User: Which surface does this antibody Fv cover on its target, the RNA polymerase subunit Rpo5 from TACK group archaea?

Target: MRSSSKKKIDISNHELVPKHEILQLEEAYKLVKELGIKPEQLPWIRASDPVAKSIGAKPGDIIKITRKSPFTGESVTYRYVITG

Starting design: VH: EVQLVESGPALVKPTQTLTLTCSFSGFSLSTSVVVLSWIRQPPGKALEWLALIIMDEDDQYITYSSSLKTRLTISKDTSKSQVVLTMTNMDPVDTATYYCARVKYDSSTGAFAIDLWGRGTLVTVSS VL: QPVLTQPPSASGTPGQRVTISCSGSSSIFDDYDISWYQQVPGTAPKLLIYGASYRPSGVPDRFSGSKSATSASLAISGLQSEDEADYYCAAIKIFLKEGLVFGGGTKLTVL

In silico complex, binder last:
Amino acid sequence: MRSSSKKKIDISNHELVPKHEILQLEEAYKLVKELGIKPEQLPWIRASDPVAKSIGAKPGDIIKITRKSPFTGESVTYRYVITG
Amino acid sequence: EVQLVESGPALVKPTQTLTLTCSFSGFSLSTSVVVLSWIRQPPGKALEWLALIIMDEDDQYITYSSSLKTRLTISKDTSKSQVVLTMTNMDPVDTATYYCARVKYDSSTGAFAIDLWGRGTLVTVSS
Amino acid sequence: QPVLTQPPSASGTPGQRVTISCSGSSSIFDDYDISWYQQVPGTAPKLLIYGASYRPSGVPDRFSGSKSATSASLAISGLQSEDEADYYCAAIKIFLKEGLVFGGGTKLTVL
């Protein structure tokens, strides 16, 4: 298990990948309604992206990306999965 | 206990607007997100998707078949536990049995499927 | 737009195994959830298989499904006379532009 300290690993930490999770129906629906957008208007990520593949994401899914920082707390972004 | 019942006119004339109602019971919009779809089947022919609505008590998100999008409108009436489909400019080729169906999400497999169908209502468009 | 193709008919005798195919482009079978429906004439369809291979409660285990890159298959083993019906494959993905697609249907005759 890798340390949660970001400063220790800036040079060698190619493995600090933010948590990626596929939204379930209720979460995806609420996000789309809250933002007032169509899902495909979110920033994209390809289904062939190694992290998207590793979690089994498919075109049409919405991925929640959570990045944690000990100084700024938690940030959340969303990506729509496209073909490719 | 869970039911979907389609209702509407059995006969419409060409160019008229069809209005169909799906009355649902046995589940609550206040406790869950529900997905319903309208599907039709011309006599002796294949099933054809028309539209779906993702909804809860307050809000909805609607998608339409791209080939029929300009003719279709879905709305819901939460107080009556109903979803309403309108289809404009009816033509004899639109003669079909129209189904209301529930799409269920299985969180354990991540899969969607239609787990409940209404019995359908036949709409004939006169020639 | 996505298209699913099924043979228009299939047949078998009681006790045999019958396979019904559902073909399309590889993007359909990668992108969508595949499900199968049985429709006895004069009735509404009912769910047989979801997620390409899972059986809902109440569906006999002689019904099975599988999927490859370009096709899905429904297999019925131990064929019975009540299996005579129309069978539809479908592809579902709620947030894709075409969220639900049906195959053309296969009429299964039990000889």

Advisor: The heavy chain (HC) lies mainly along the target helix from Leu25 to Lys33. The light chain (LC) reaches target Ala28, Pro39, Tyr80 and the stretch from Lys58 to Asp61. Numbering is sequential along each chain. All structures and binding outcomes here are computed predictions, not measurements.

User: Is the effect of LC Phe95Gln on affinity positive, negative, or null?

Advisor: Strongly negative, as predicted. The phenylalanine rests against target Ala28 and Pro39, with a backbone hydrogen bond to Tyr80. Polar glutamine probably suits this hydrophobic patch poorly, though the candidate has no reliable pose to inspect.

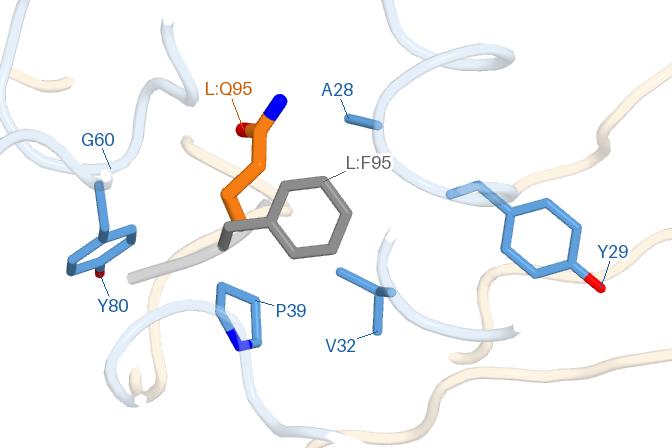
LC Phe95Gln laid onto the earlier pose, with the old side chain gray, the new one orange, and target residues, including Ala28 and Pro39, blue. Here and below, any dashes link polar atoms that lie close in one sampled model; the discussion ignores those that don't recur across predictions.

User: Would HC Tyr61Trp strengthen the binder's grip?

Advisor: No, the predicted grip weakens. The tyrosine touches target Tyr29, Val32 and Pro39. Tryptophan may be too bulky there, but its placement is uncertain.

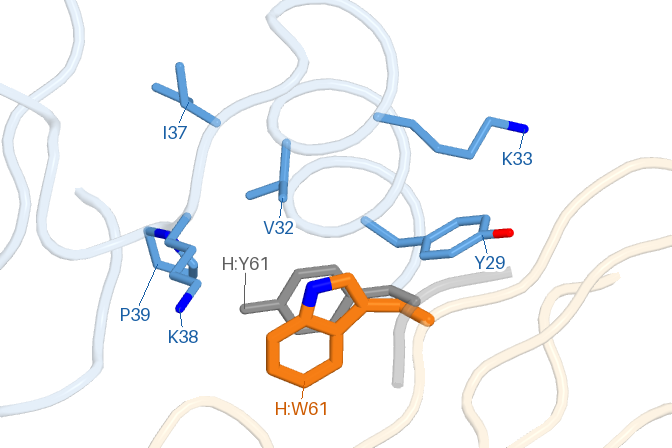
HC Tyr61Trp near target Tyr29, Val32 and Pro39.

User: What happens to binding with LC Leu100Ala?

Advisor: It likely goes up, making this the best design so far. Neither residue steadily touches the target, so contacts don't explain the gain.

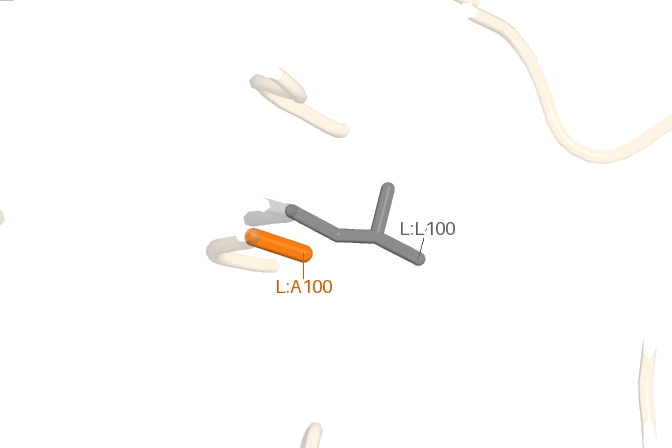
LC Leu100Ala, with no target residue nearby.

User: How does HC Gln60Ser/Tyr105Gln affect affinity?

Advisor: Predicted affinity rises greatly, and both substitutions carry forward. HC Ser60 keeps the backbone hydrogen bond to target Tyr29. HC Gln105 preserves the hydrogen bond to target Gln24 and replaces packing against Leu25 with a hydrogen bond to its backbone, which a flexible amide may reach more easily. Elsewhere, HC Asp58 gains a salt bridge to target Lys33. Neither substitution can be credited alone.

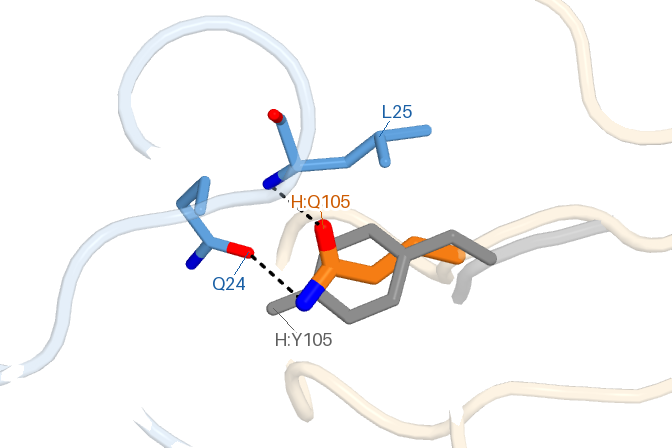
HC Tyr105Gln beside target Gln24 and Leu25.

User: Would HC Ile54Leu tighten the grip?

Advisor: No, it is predicted to loosen, so isoleucine stays. Leucine still meets target Tyr29 and adds Leu25, but HC Val33 and Val35 lose their hold on that residue. The different branching may displace these neighbours.

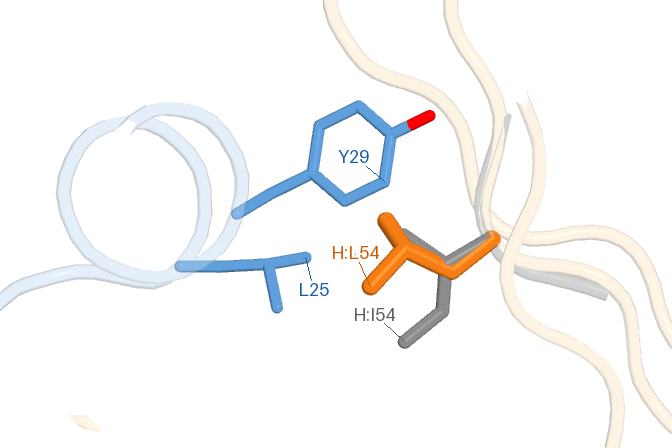
HC Ile54Leu beside target Leu25 and Tyr29.

User: What happens with HC Val33Ile/Asp106Ser and LC Phe29Ile/Gly99Pro?

Advisor: Binding likely goes up, and all four are kept. HC Ile33 covers target Leu25, Glu26 and Tyr29 as valine does, while the other three make no steady contact. HC Tyr61 regains target Tyr29 and Val32, though the HC Asp58 salt bridge goes. Snugger hydrophobic packing may explain the group's gain.

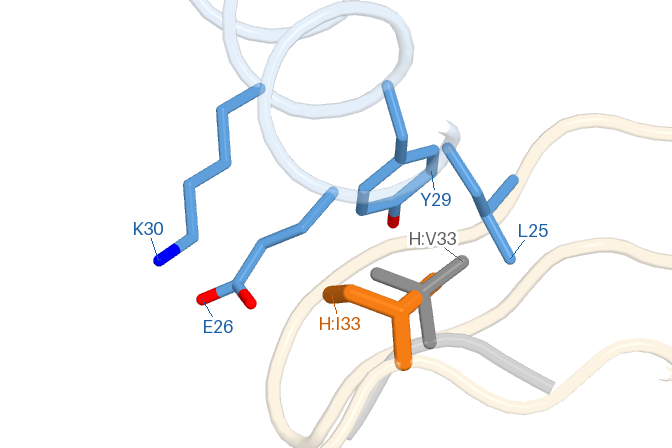
HC Val33Ile against target Leu25, Glu26 and Tyr29.

User: Is HC Leu29Ile positive, negative, or null for affinity?

Advisor: About null in the prediction, so it is not kept. Neither side chain has a lasting target contact.

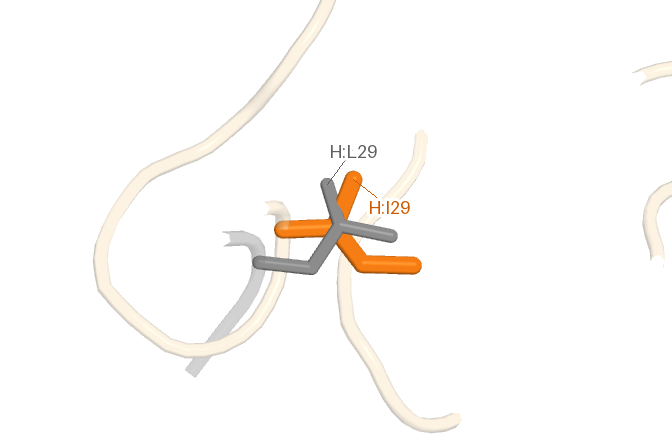
HC Leu29Ile, with no target residue in range.

User: Would HC Asp56Ile with LC Asp31Trp/Lys93Asn strengthen binding?

Advisor: No, predicted binding stays roughly where it was, and the candidate is set aside. HC Ile56 trades a hydrogen bond to target Tyr29 for added packing against Leu25. LC Trp31 extends from target Pro59 to Thr83 and Gly84. LC Asn93 loses the salt bridge to target Asp61 but hydrogen-bonds to the Pro59 backbone. The pose shifts, and gains may offset losses.

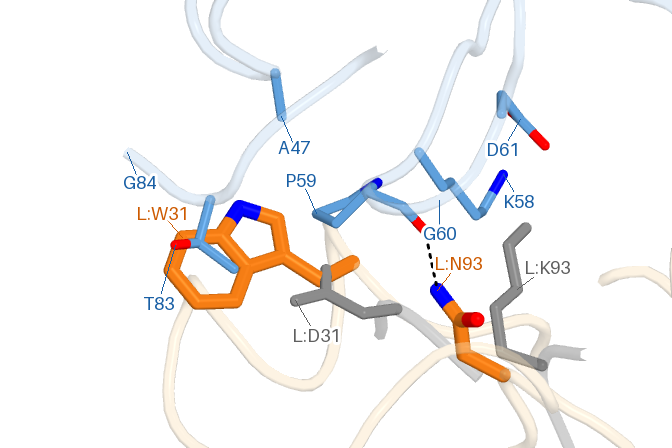
LC Asp31Trp/Lys93Asn near target Pro59, Asp61 and Thr83.

User: What happens with HC Lys104Arg/Ser106Asp and LC Pro56Ala?

Advisor: Binding likely stays put. None of these positions steadily engages the target before or after, and the best design so far stands.

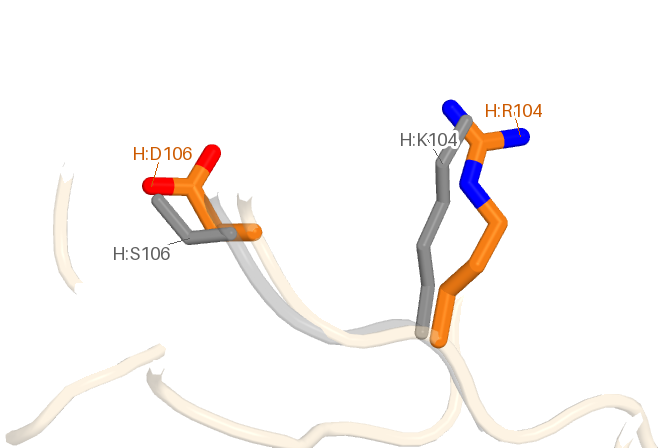
HC Lys104Arg/Ser106Asp, with no target residue nearby.

User: What is the effect on affinity of HC Gln105Met with LC Asp31Asn/Lys93Asn/Phe95Leu?

Advisor: The predicted effect is strongly negative, and no dependable pose emerges. The candidate removes the amide bonding to target Gln24 and Leu25, the charge pairing with Asp61, and the ring against Ala28 and Pro39. It also alters the residue beside target Pro59. Any of these could contribute.

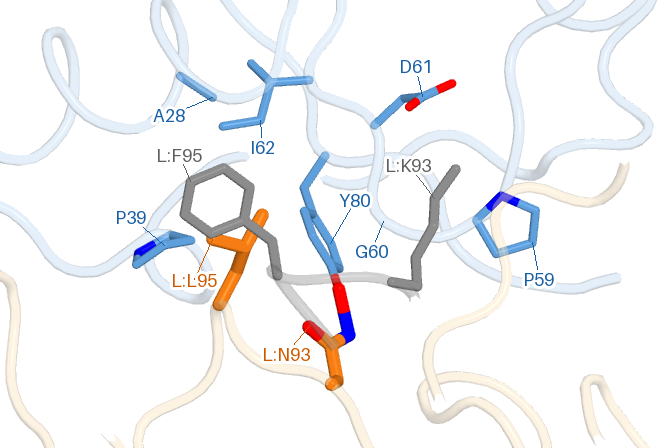
LC Lys93Asn/Phe95Leu near target Ala28, Pro39 and Asp61.

User: Would HC Asp59Asn/Gly110Pro with LC Phe95Leu/Leu96Ile improve the grip?

Advisor: No, the modelled grip is much weaker. HC Asn59 keeps its contacts with target Tyr29 and Lys33, and HC Pro110 loses only a glancing touch on Gln24. However, LC Leu95 lets go of target Pro39, and LC Ile96 of target Pro59. That thinner packing is a plausible cause.

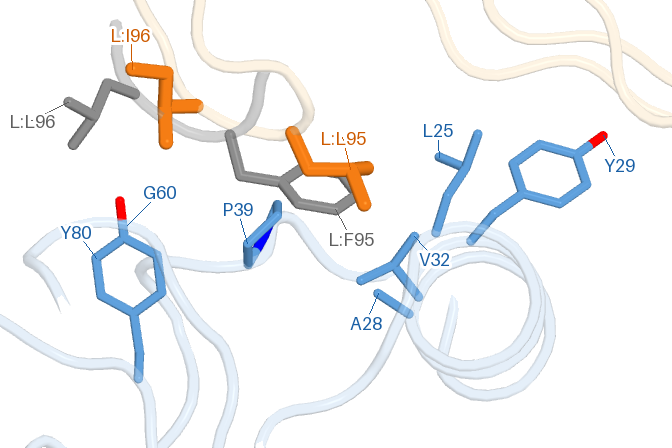
LC Phe95Leu/Leu96Ile near target Ala28, Pro39 and Gly60.

User: What happens with LC Phe95Ile alone?

Advisor: Binding likely drops sharply. Isoleucine retains target Pro39 but loses Ala28 and the backbone hydrogen bond to Tyr80. Hydrophobicity alone seems insufficient, and the site probably needs the reach and flat shape of the ring.

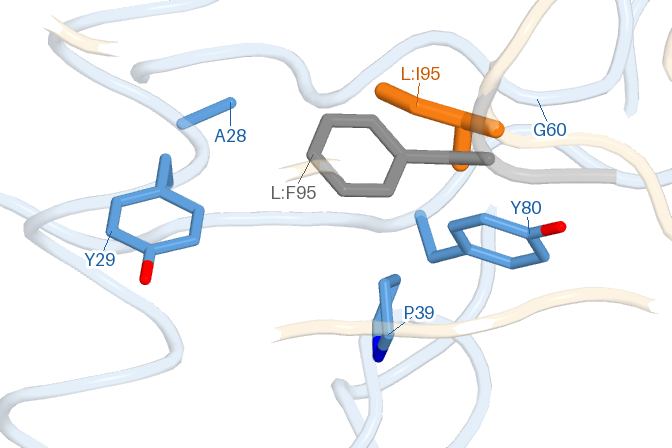
LC Phe95Ile among target Ala28, Pro39 and Tyr80.

User: Is HC Ala113Gly with LC Asp30Gly/Ala100Leu positive, negative, or null?

Advisor: Positive for predicted affinity, giving a new best design so far. LC residue 30 only grazes target Lys58 either way, and the other two lack steady contacts. Elsewhere, LC Ile94 and Phe95 gain target Leu25, and Phe95 also reaches target Ile62, while some HC packing is lost. The glycines may let the loops settle differently. LC Leu100 returns, so alanine there is apparently not essential.

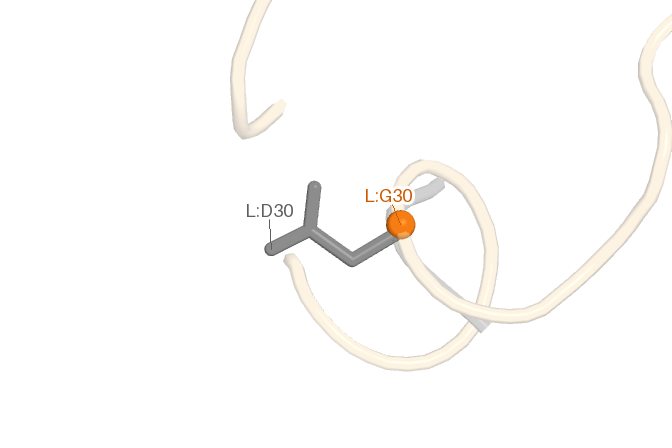
LC Asp30Gly, with no target residue close enough to draw.

User: Would HC Ser32His/Gln105Asp with LC Lys93Tyr strengthen the grip?

Advisor: No, it is predicted to weaken greatly, with no trustworthy pose. HC Ser32 only brushes target Glu26. Aspartate at HC 105 cannot donate hydrogen bonds as glutamine does, and LC Tyr93 cannot form the salt bridge to target Asp61. Those losses may matter, but their shares are unknown.

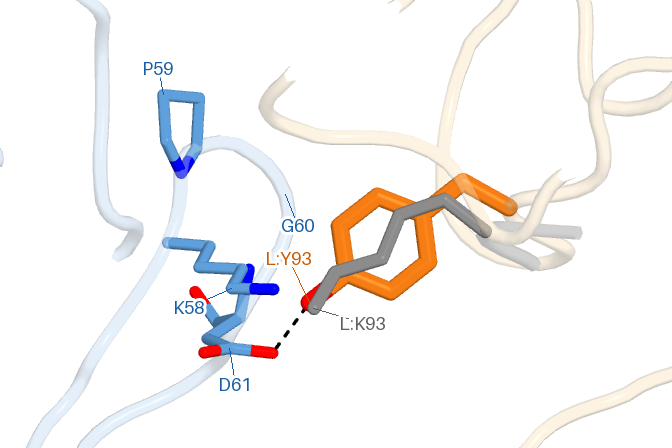
LC Lys93Tyr beside target Gly60 and Asp61.

User: What happens with HC Ser32Asn/Asp59Arg/Tyr61Asn and LC Phe95Ile?

Advisor: Binding likely falls steeply, and the new contacts are unresolved. Both aromatic rings against target Pro39 disappear, and HC Arg59 may repel target Lys33. LC Phe95Ile is damaging even alone, so it probably contributes.

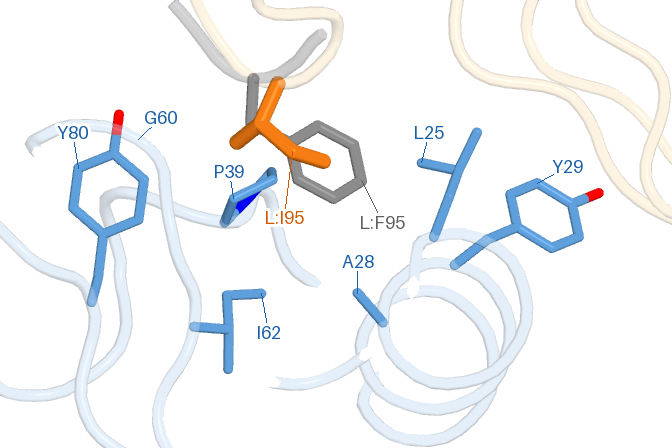
LC Phe95Ile laid onto the earlier pose, near target Leu25, Ala28, Pro39 and Ile62.

User: Which design is best overall?

Advisor: The one combining HC Val33Ile/Gln60Ser/Tyr105Gln/Asp106Ser/Ala113Gly with LC Phe29Ile/Asp30Gly/Gly99Pro. It is predicted to bind far better than the start, with a confidently modelled interface.

Final design: VH: EVQLVESGPALVKPTQTLTLTCSFSGFSLSTSIVVLSWIRQPPGKALEWLALIIMDEDDSYITYSSSLKTRLTISKDTSKSQVVLTMTNMDPVDTATYYCARVKQSSSTGAFGIDLWGRGTLVTVSS VL: QPVLTQPPSASGTPGQRVTISCSGSSSIIGDYDISWYQQVPGTAPKLLIYGASYRPSGVPDRFSGSKSATSASLAISGLQSEDEADYYCAAIKIFLKEPLVFGGGTKLTVL

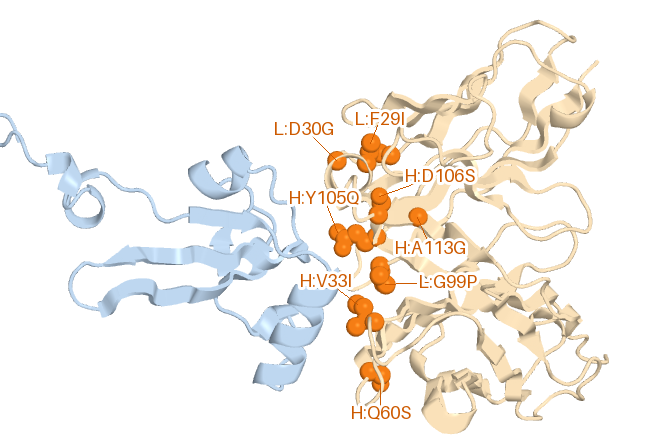
The whole final complex, with the target pale blue, the binder pale orange, and side chains differing from the start as orange spheres.

User: What does this target want from a binder?

Advisor: The predictions favor phenylalanine at LC 95, set among target Leu25, Ala28, Pro39 and Ile62. Around target Tyr29, they favor tyrosine at HC 61 and isoleucine at HC 54.

Less directly, from grouped substitutions, they support isoleucine at HC 33 on the helix, a hydrogen-bonding glutamine at HC 105 by target Gln24, leucine at LC 96 against target Pro59, and lysine at LC 93 opposite target Asp61, although one candidate loses that salt bridge at little net cost.

They argue against smaller or polar residues at LC 95, tryptophan at HC 61, and leucine at HC 54.